# Nanobody variants against bacterial ribonuclease 3

Target, bacterial ribonuclease 3: MKSGAIGRFLEKKGLSGSKEIEEALTHKSAELPHYERLEFLGDAVIGLVVSEFLYENFYHEDVGEMARLKGYLVSRDVLYRIGVKNRIAEAAKTGNTLKRAEIRKNKNIVSDMVESVIGAVYLLLGLEETRALINTVYSSEYKLIKKKRDLGDYKSELQMKSLGAGYGLPEYTITKSAGKEHSKRFYVAAGINGIIRGRGSGASLKEAEQSAAKQALKKHF

Starting nanobody, numbered sequentially along the chain: QLQLVETGGGLVKPGGSLRLSCVVSGFTVSSYIMAWVRQAPGKELEWVSSINPILDETYYEDSVKGRFTISTDNAKNTLYLQMSSLKPEDTAVYYCARQLGDDPGGLSGLTHWGQGTQVTVSS

Folding the sequences together gives this model.
């Protein structure tokens, strides 16, 4: 566990030997207390922080899409991947009937323990430190869903703001394409009201246009 | 309501030093990965440095390594970039930004930006 972000955080904060962390890593097959109550608390804290991320970064999505993305981010599969990356099964405390290899493959146990560790950190350090840990361990998943969103969102946002300001539709112009067919890179300018307001590039024309729109939004809106 | 405000830019001679500040409001700087990026006149944005204050990890672009130091002051909710041994090629607008990534060095995942501060290195 010490090679992962969770373990490094716990060591830095001096929490590795705390009662709450030991409880969070204890399966019911051992002795009580075990992780179930901390898991319940951690689920709520993760849900809050993930919702904050979606609120801040997915402003133009309807609530239905935000709910779908939240369901993905808090899913057992995502929590399991976080738990594997953080080697949480190696720190688990179990009774004699449950082997380490069985824990590693059990999505329910691994995901529950990620939640219970978050619940324990919340009790010990409060919301700000727990938010920081969640944002660190979720960073790859956040980047993945934001990248998919960015490919469709910045052009739409720029269009809405440009039309709202009375400048008409943004125009996108290919300024350069380079490389071989399977490794081409496109360079695009975003024009508003006849003036270039943003430039971008990408491995596809759509990616380059989104990059250009993003720059235009940051600089002029 | 999130705001990042950069200050500390100015005109400096080659070999000189500056400290850039980014005062953050609306979020706690120690809860997020923070970055400095820059844009020289007529050039694309360039990542300069990142800090993960949770893990005490700092990262630098090769051209600034050993010359620039990124840090935070959590009591003031402020991000810093200490720049020394400045060169004319360091002339740019410098922006602080909040970063999603555990992937330092990329421009992907930068979510919130300041308005920038001009640094000019000239004889």

All structures and outcomes described here are computed predictions, and none has been measured.

## L100R

Replacing Leu100 in the nanobody's CDR3 with arginine is predicted to impair binding relative to the starting design, the initial baseline. Leucine rests against the target's Phe53, Tyr142 and Lys146, whereas the arginine variant has no reliable pose. A charged group probably suits this partly aromatic patch poorly.

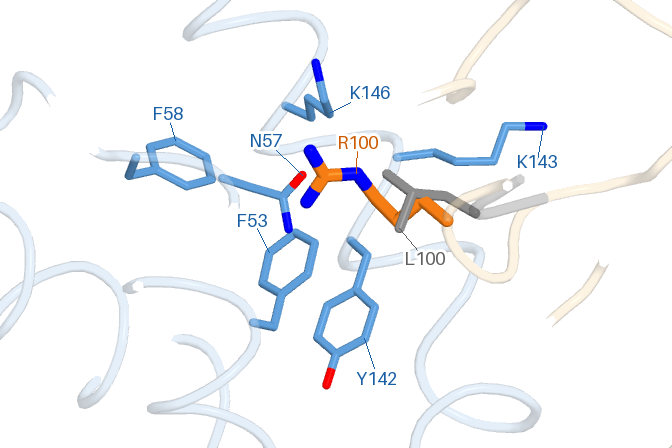
L100R laid onto the baseline pose, with the old side chain in gray, the new one in orange and target residues, including Phe53, Tyr142 and Lys146, in blue. Throughout, dashed lines are the polar contacts of just the one model drawn; only those that persist from model to model count as bonds in the text.

## L100E

With glutamate at the same position, computed binding goes down. An acid could in principle pair with the target's Lys146, but the variant cannot be placed with confidence. Since charges of both signs do worse, leucine's nonpolar contact with the target's Phe53 and Tyr142 is probably what matters.

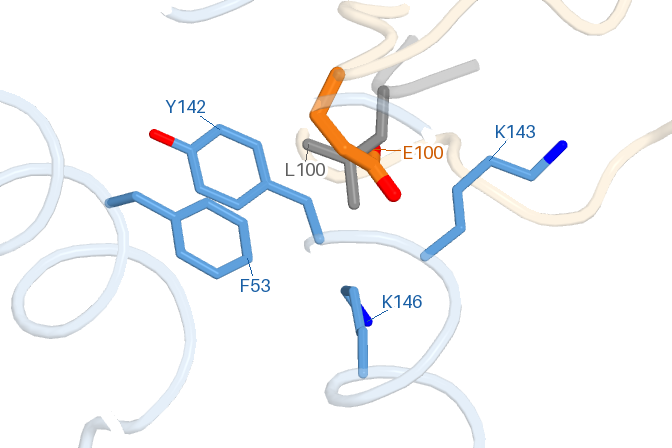
L100E laid onto the baseline pose, beside target Phe53, Tyr142, Lys143 and Lys146.

## R98K

Predicted affinity falls when Arg98 in CDR3 becomes lysine. Arginine forms a salt bridge with the target's Glu56, while the lysine variant's position on the target is uncertain. Positive charge alone seems insufficient here, and side-chain reach or hydrogen-bond geometry may count for more.

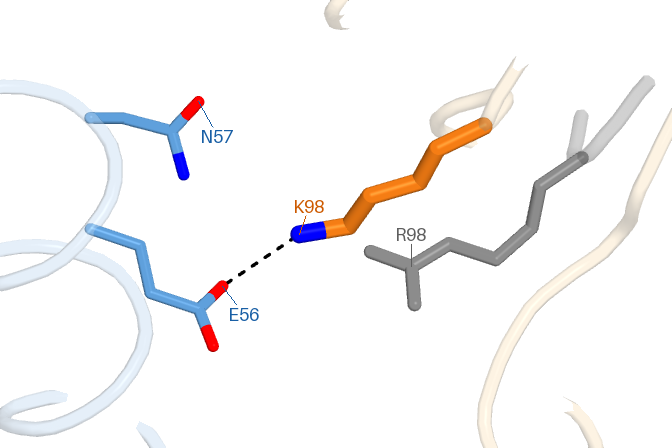
R98K with target Glu56 and Asn57.

## L100K

Lysine in place of the nanobody's Leu100 is predicted to impair binding. No dependable pose replaces leucine's fit against the target's Phe53, Tyr142 and Lys146. Lysine has a long hydrocarbon stem, but its charged tip is presumably as unwelcome as those of arginine and glutamate.

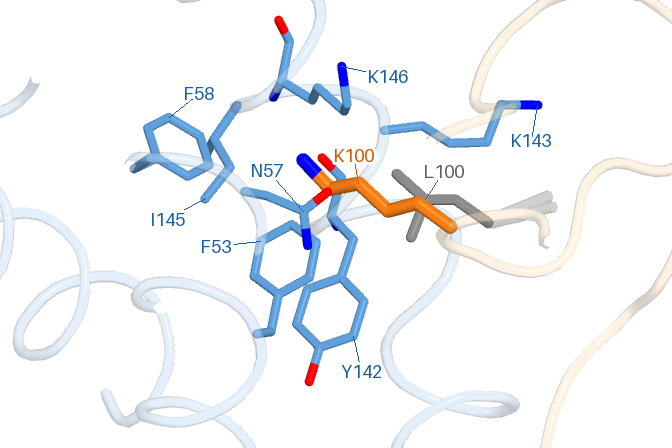
L100K laid onto the baseline pose, among target residues including Phe53, Tyr142 and Lys146.

## L55Q

Changing Leu55 in CDR2 to glutamine sends computed binding down. Leucine lies against the target's Arg8, and the variant's pose is too uncertain to assign new contacts. An arginine side chain offers nonpolar surface as well as charge, which leucine may cover better than a polar amide does.

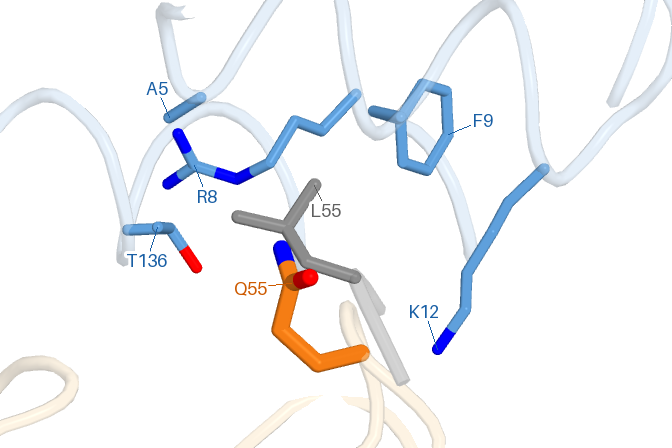
L55Q with nearby target residues, including Arg8, Phe9 and Lys12.

## S31K

When Ser31 in CDR1 becomes lysine, predicted affinity falls. Serine hydrogen-bonds to the backbone and side chain of the target's Glu128 and sits against its Ala132. The variant has no well-defined pose, which suggests that a long side chain fits this close approach badly, even with an acid nearby.

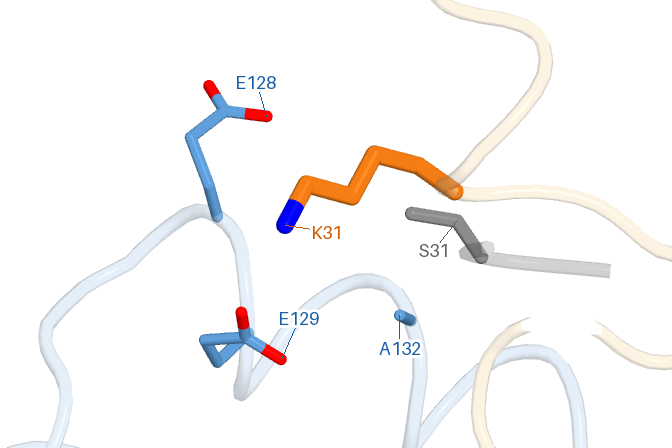
S31K with target Glu128, Glu129 and Ala132.

## S31R and L100Y

Arginine at nanobody position 31 and tyrosine at 100 are together predicted to impair binding. They replace the serine that bonds to the target's Glu128 and the leucine on its aromatic patch, and no trustworthy pose results. Either larger side chain could crowd the interface, but this variant cannot separate their effects.

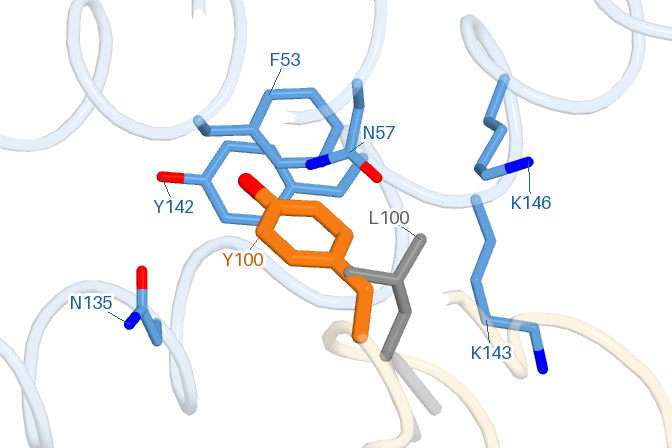
L100Y laid onto the baseline pose, near target residues including Phe53, Tyr142 and Lys146.

## T28N

Computed binding is essentially unchanged when Thr28 in CDR1 becomes asparagine. Each residue hydrogen-bonds to the target's Glu128, so either small polar side chain appears to serve. The baseline keeps threonine.

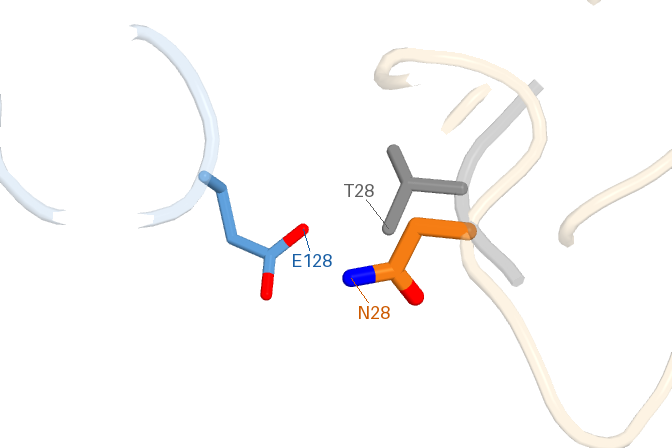
T28N with target Glu128.

## D103E

Lengthening Asp103 in CDR3 to glutamate leaves predicted affinity about level. Aspartate forms a salt bridge with the target's Lys143. Glutamate keeps the charge, but the variant's pose is too doubtful to tell whether the bridge survives. The starting design remains the baseline.

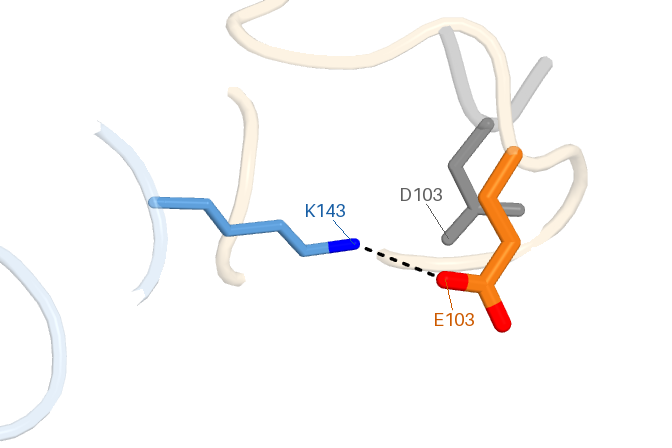
D103E with target Lys143.

## R98Y

Tyrosine in place of the nanobody's Arg98 is predicted to improve binding, and this variant becomes the baseline. The salt bridge to the target's Glu56 gives way to a hydrogen bond with neighboring Asn57, and the pose shifts. Nanobody Tyr32 gains contact with target Phe53 and Asn135, and nanobody Ile54 with target Leu133. Meanwhile, the nanobody's Ser31 loses its hydrogen bonds to target Glu128, and its Asp103 loses the bridge to target Lys143.

Alongside R98K, this suggests that shape and hydrogen bonding matter more than charge at position 98. Some of the benefit may come from the new packing elsewhere.

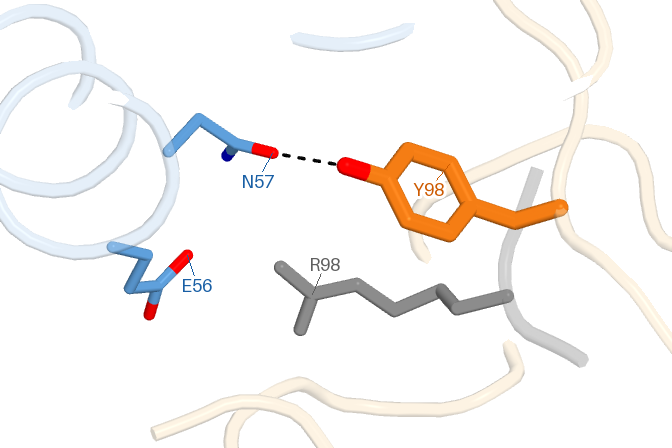
R98Y with target Glu56 and Asn57.

## G101Y and S108G

With Gly101 changed to tyrosine and Ser108 to glycine, both in CDR3, computed binding goes down. The backbone hydrogen bonds from Gly101 to the target's Ser139 are exchanged for tyrosine packing on its Tyr142, Lys143 and Lys146. Position 108 loses its hydrogen bond to target Lys143 and makes no lasting contact.

The nanobody moves, so that its Pro53 backbone bonds to target Lys12 and its Asp102 backbone to target Ser139. Its Leu55 trades target Phe9 for Ala5, and its Tyr32 leaves target Phe53 and Asn135. The losses may outweigh the gains, though neither mutation can be singled out.

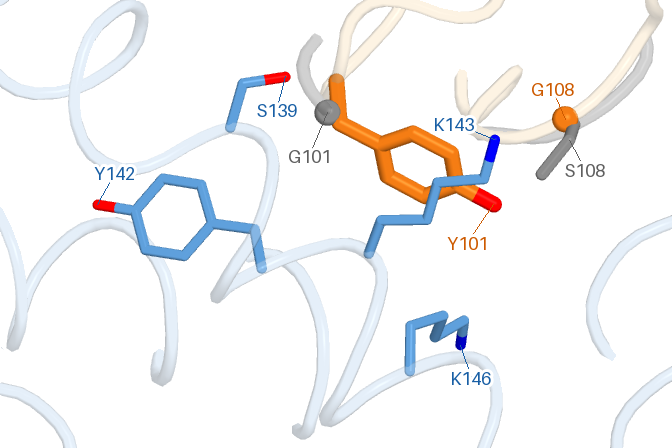
G101Y and S108G with target Ser139, Tyr142, Lys143 and Lys146, the baseline nanobody laid onto the new pose.

## G101Y

On its own, G101Y makes predicted affinity fall. The tyrosine lies against the target's Ser139, Tyr142, Lys143 and Lys146, replacing glycine's backbone bonds to Ser139. In the shifted pose, nanobody Ser31 bonds to target Glu128, and the nanobody's Asp102 backbone to target Ser139. Nanobody Leu100 reaches target Asn57 but leaves Tyr142 and Lys143, while nanobody Tyr32 parts from target Phe53. In this background, the new ring seems to gain its surface partly at Leu100's expense.

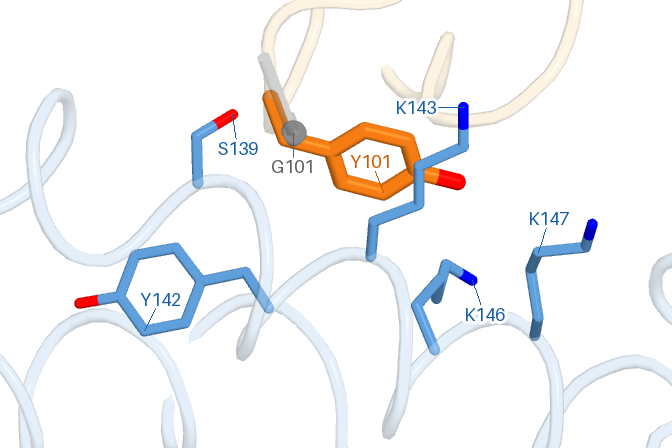
G101Y with target Ser139, Tyr142, Lys143, Lys146 and Lys147, the baseline nanobody laid onto the new pose.

## Y32L

Swapping Tyr32 in CDR1 for leucine is predicted to impair binding. Tyrosine spans the target's Phe53, Asn135 and Tyr142, of which leucine reaches only Asn135. A new hydrogen bond from nanobody His112 to target Asn57 apparently does not make up for the lost aromatic contacts.

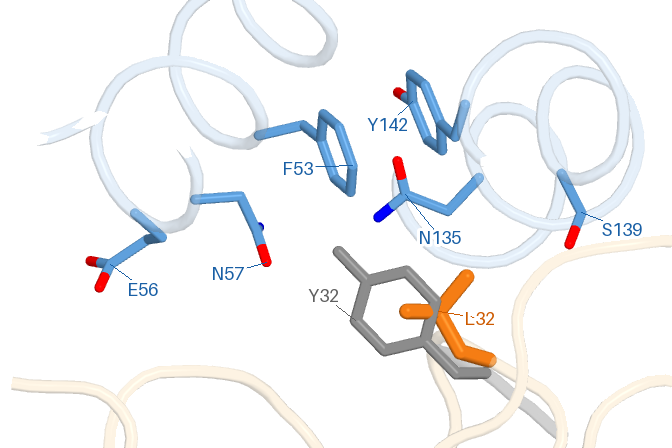
Y32L among target residues including Phe53, Asn135 and Tyr142.

## I54L

Computed binding goes up when Ile54 in CDR2 becomes leucine, and the mutation joins R98Y in the baseline. Both isomers touch the target's Phe9, Ala132, Leu133 and Thr136, so the contacts do not explain the gain. Branching farther from the backbone may let leucine fit this largely nonpolar patch more comfortably.

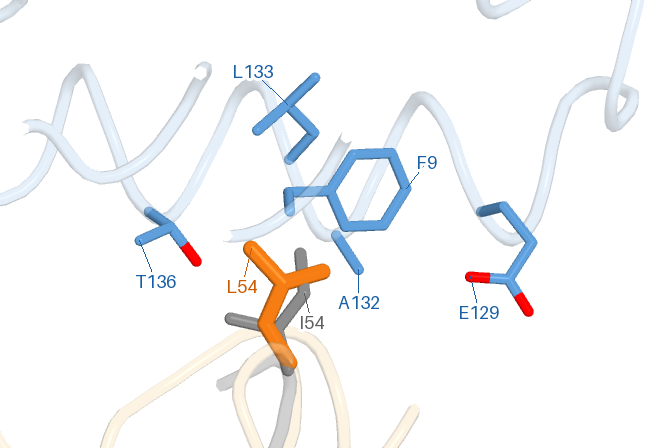
I54L with target Phe9, Glu129, Ala132, Leu133 and Thr136.

## G101Y and G106D

With tyrosine at 101 and aspartate at 106 in CDR3, predicted affinity rises sharply, and both mutations enter the baseline. Tyr101 again exchanges glycine's backbone bonds for packing against the target's Ser139, Tyr142, Lys143 and Lys146. Nanobody Gly106 has no stable target contact, and Asp106 only grazes target Lys143. As the pose shifts, nanobody Thr28 settles against target Glu128, and nanobody Ser31 bonds to the target's Glu128 backbone and Arg131. Nanobody Tyr32 withdraws from target Phe53, Asn135 and Tyr142.

These contacts do not readily explain so large a gain. Aspartate might alter the loop's shape or complement the nearby target lysines. However, G106D is never tested alone, and the earlier G101Y variants lack I54L, so the credit belongs to the pair in this background.

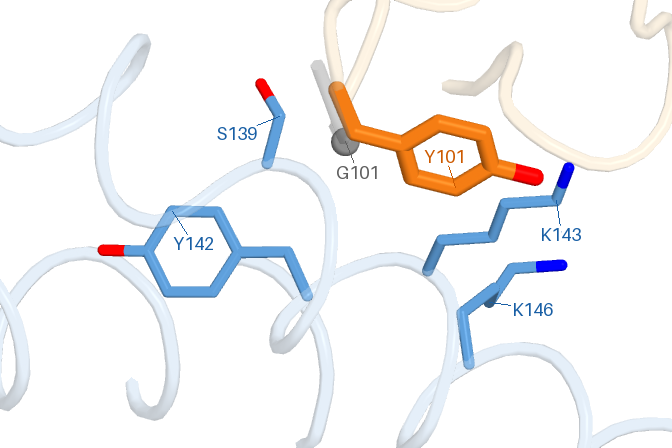
G101Y beside target Ser139, Tyr142, Lys143 and Lys146, with the earlier nanobody laid onto the new pose.

## S108G

Predicted affinity holds roughly steady when the nanobody's Ser108 becomes glycine. In this pose the residue hydrogen-bonds to the target's Lys146 through its backbone, which glycine also does, so the side chain appears dispensable. The baseline keeps serine.

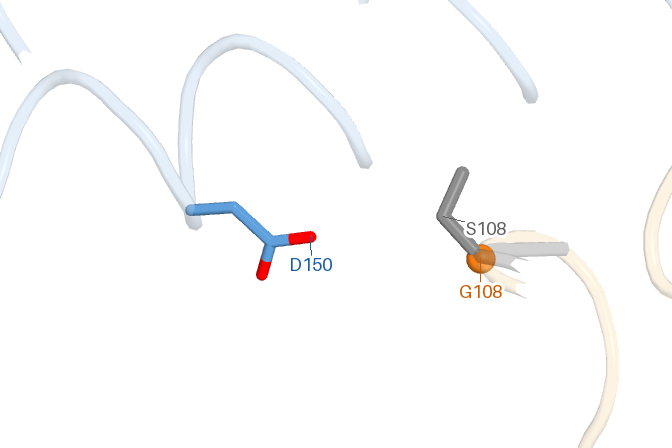
S108G with target Asp150.

## T28I

Isoleucine at nanobody position 28 makes little difference to computed binding. Like threonine, it leans on the target's Glu128, suggesting that the hydroxyl contributes little here. The mutation is not carried forward.

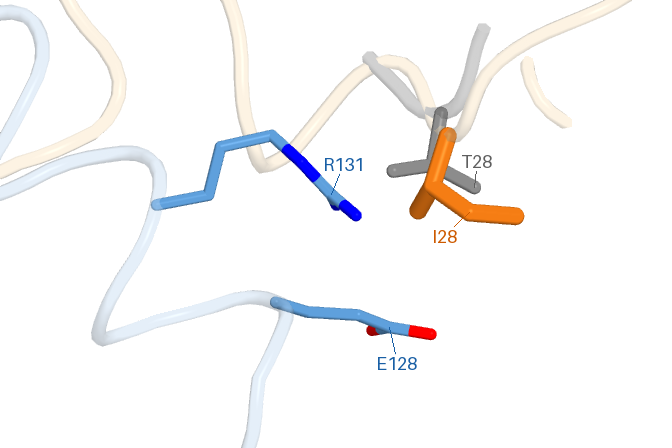
T28I with target Glu128 and Arg131.

## R98Y, I54L, G101Y and G106D together

The best design in the series carries these four mutations and is predicted to bind far better than the start, with a confidently modelled interface.

Final sequence: QLQLVETGGGLVKPGGSLRLSCVVSGFTVSSYIMAWVRQAPGKELEWVSSINPLLDETYYEDSVKGRFTISTDNAKNTLYLQMSSLKPEDTAVYYCAYQLYDDPGDLSGLTHWGQGTQVTVSS

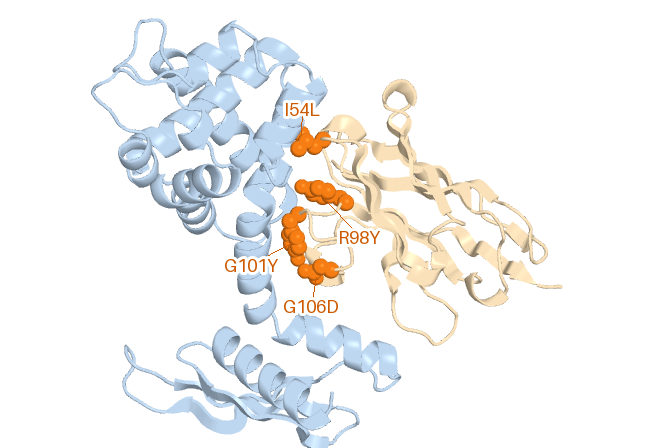
The whole final complex, with the target in pale blue, the nanobody in pale orange and the side chains that differ from the start as orange spheres.

## What the target wants from a binder

The predictions favor nonpolar side chains on two helical patches of the target. In CDR2, Leu54 covers target Phe9, Ala132, Leu133 and Thr136, while neighboring Leu55 lies against target Arg8, Phe9 and Lys12. In CDR3, Leu100 meets target Phe53, Asn57 and Lys146, and nanobody Tyr101 extends the packing across target Ser139, Tyr142, Lys143 and Lys146. That tyrosine is favored only in the background containing Asp106 and Leu54. Tyrosine is also preferred to arginine at nanobody position 98, although it is not among the final interface contacts.

Polar contacts surround these patches. The nanobody's Glu57 and Asp103 form salt bridges with target Arg8 and Lys143 respectively, and its small Ser31 bonds to the target's Arg131 and Glu128 backbone. Nanobody positions 28 and 108 tolerate the single mutations tried.

On the nanobody, the predictions argue against either charge at 100, glutamine at 55, lysine at 31 or 98, and leucine in place of the aromatic ring at 32. Because the pose moves between baselines, each preference is most dependable in the background where it is tested.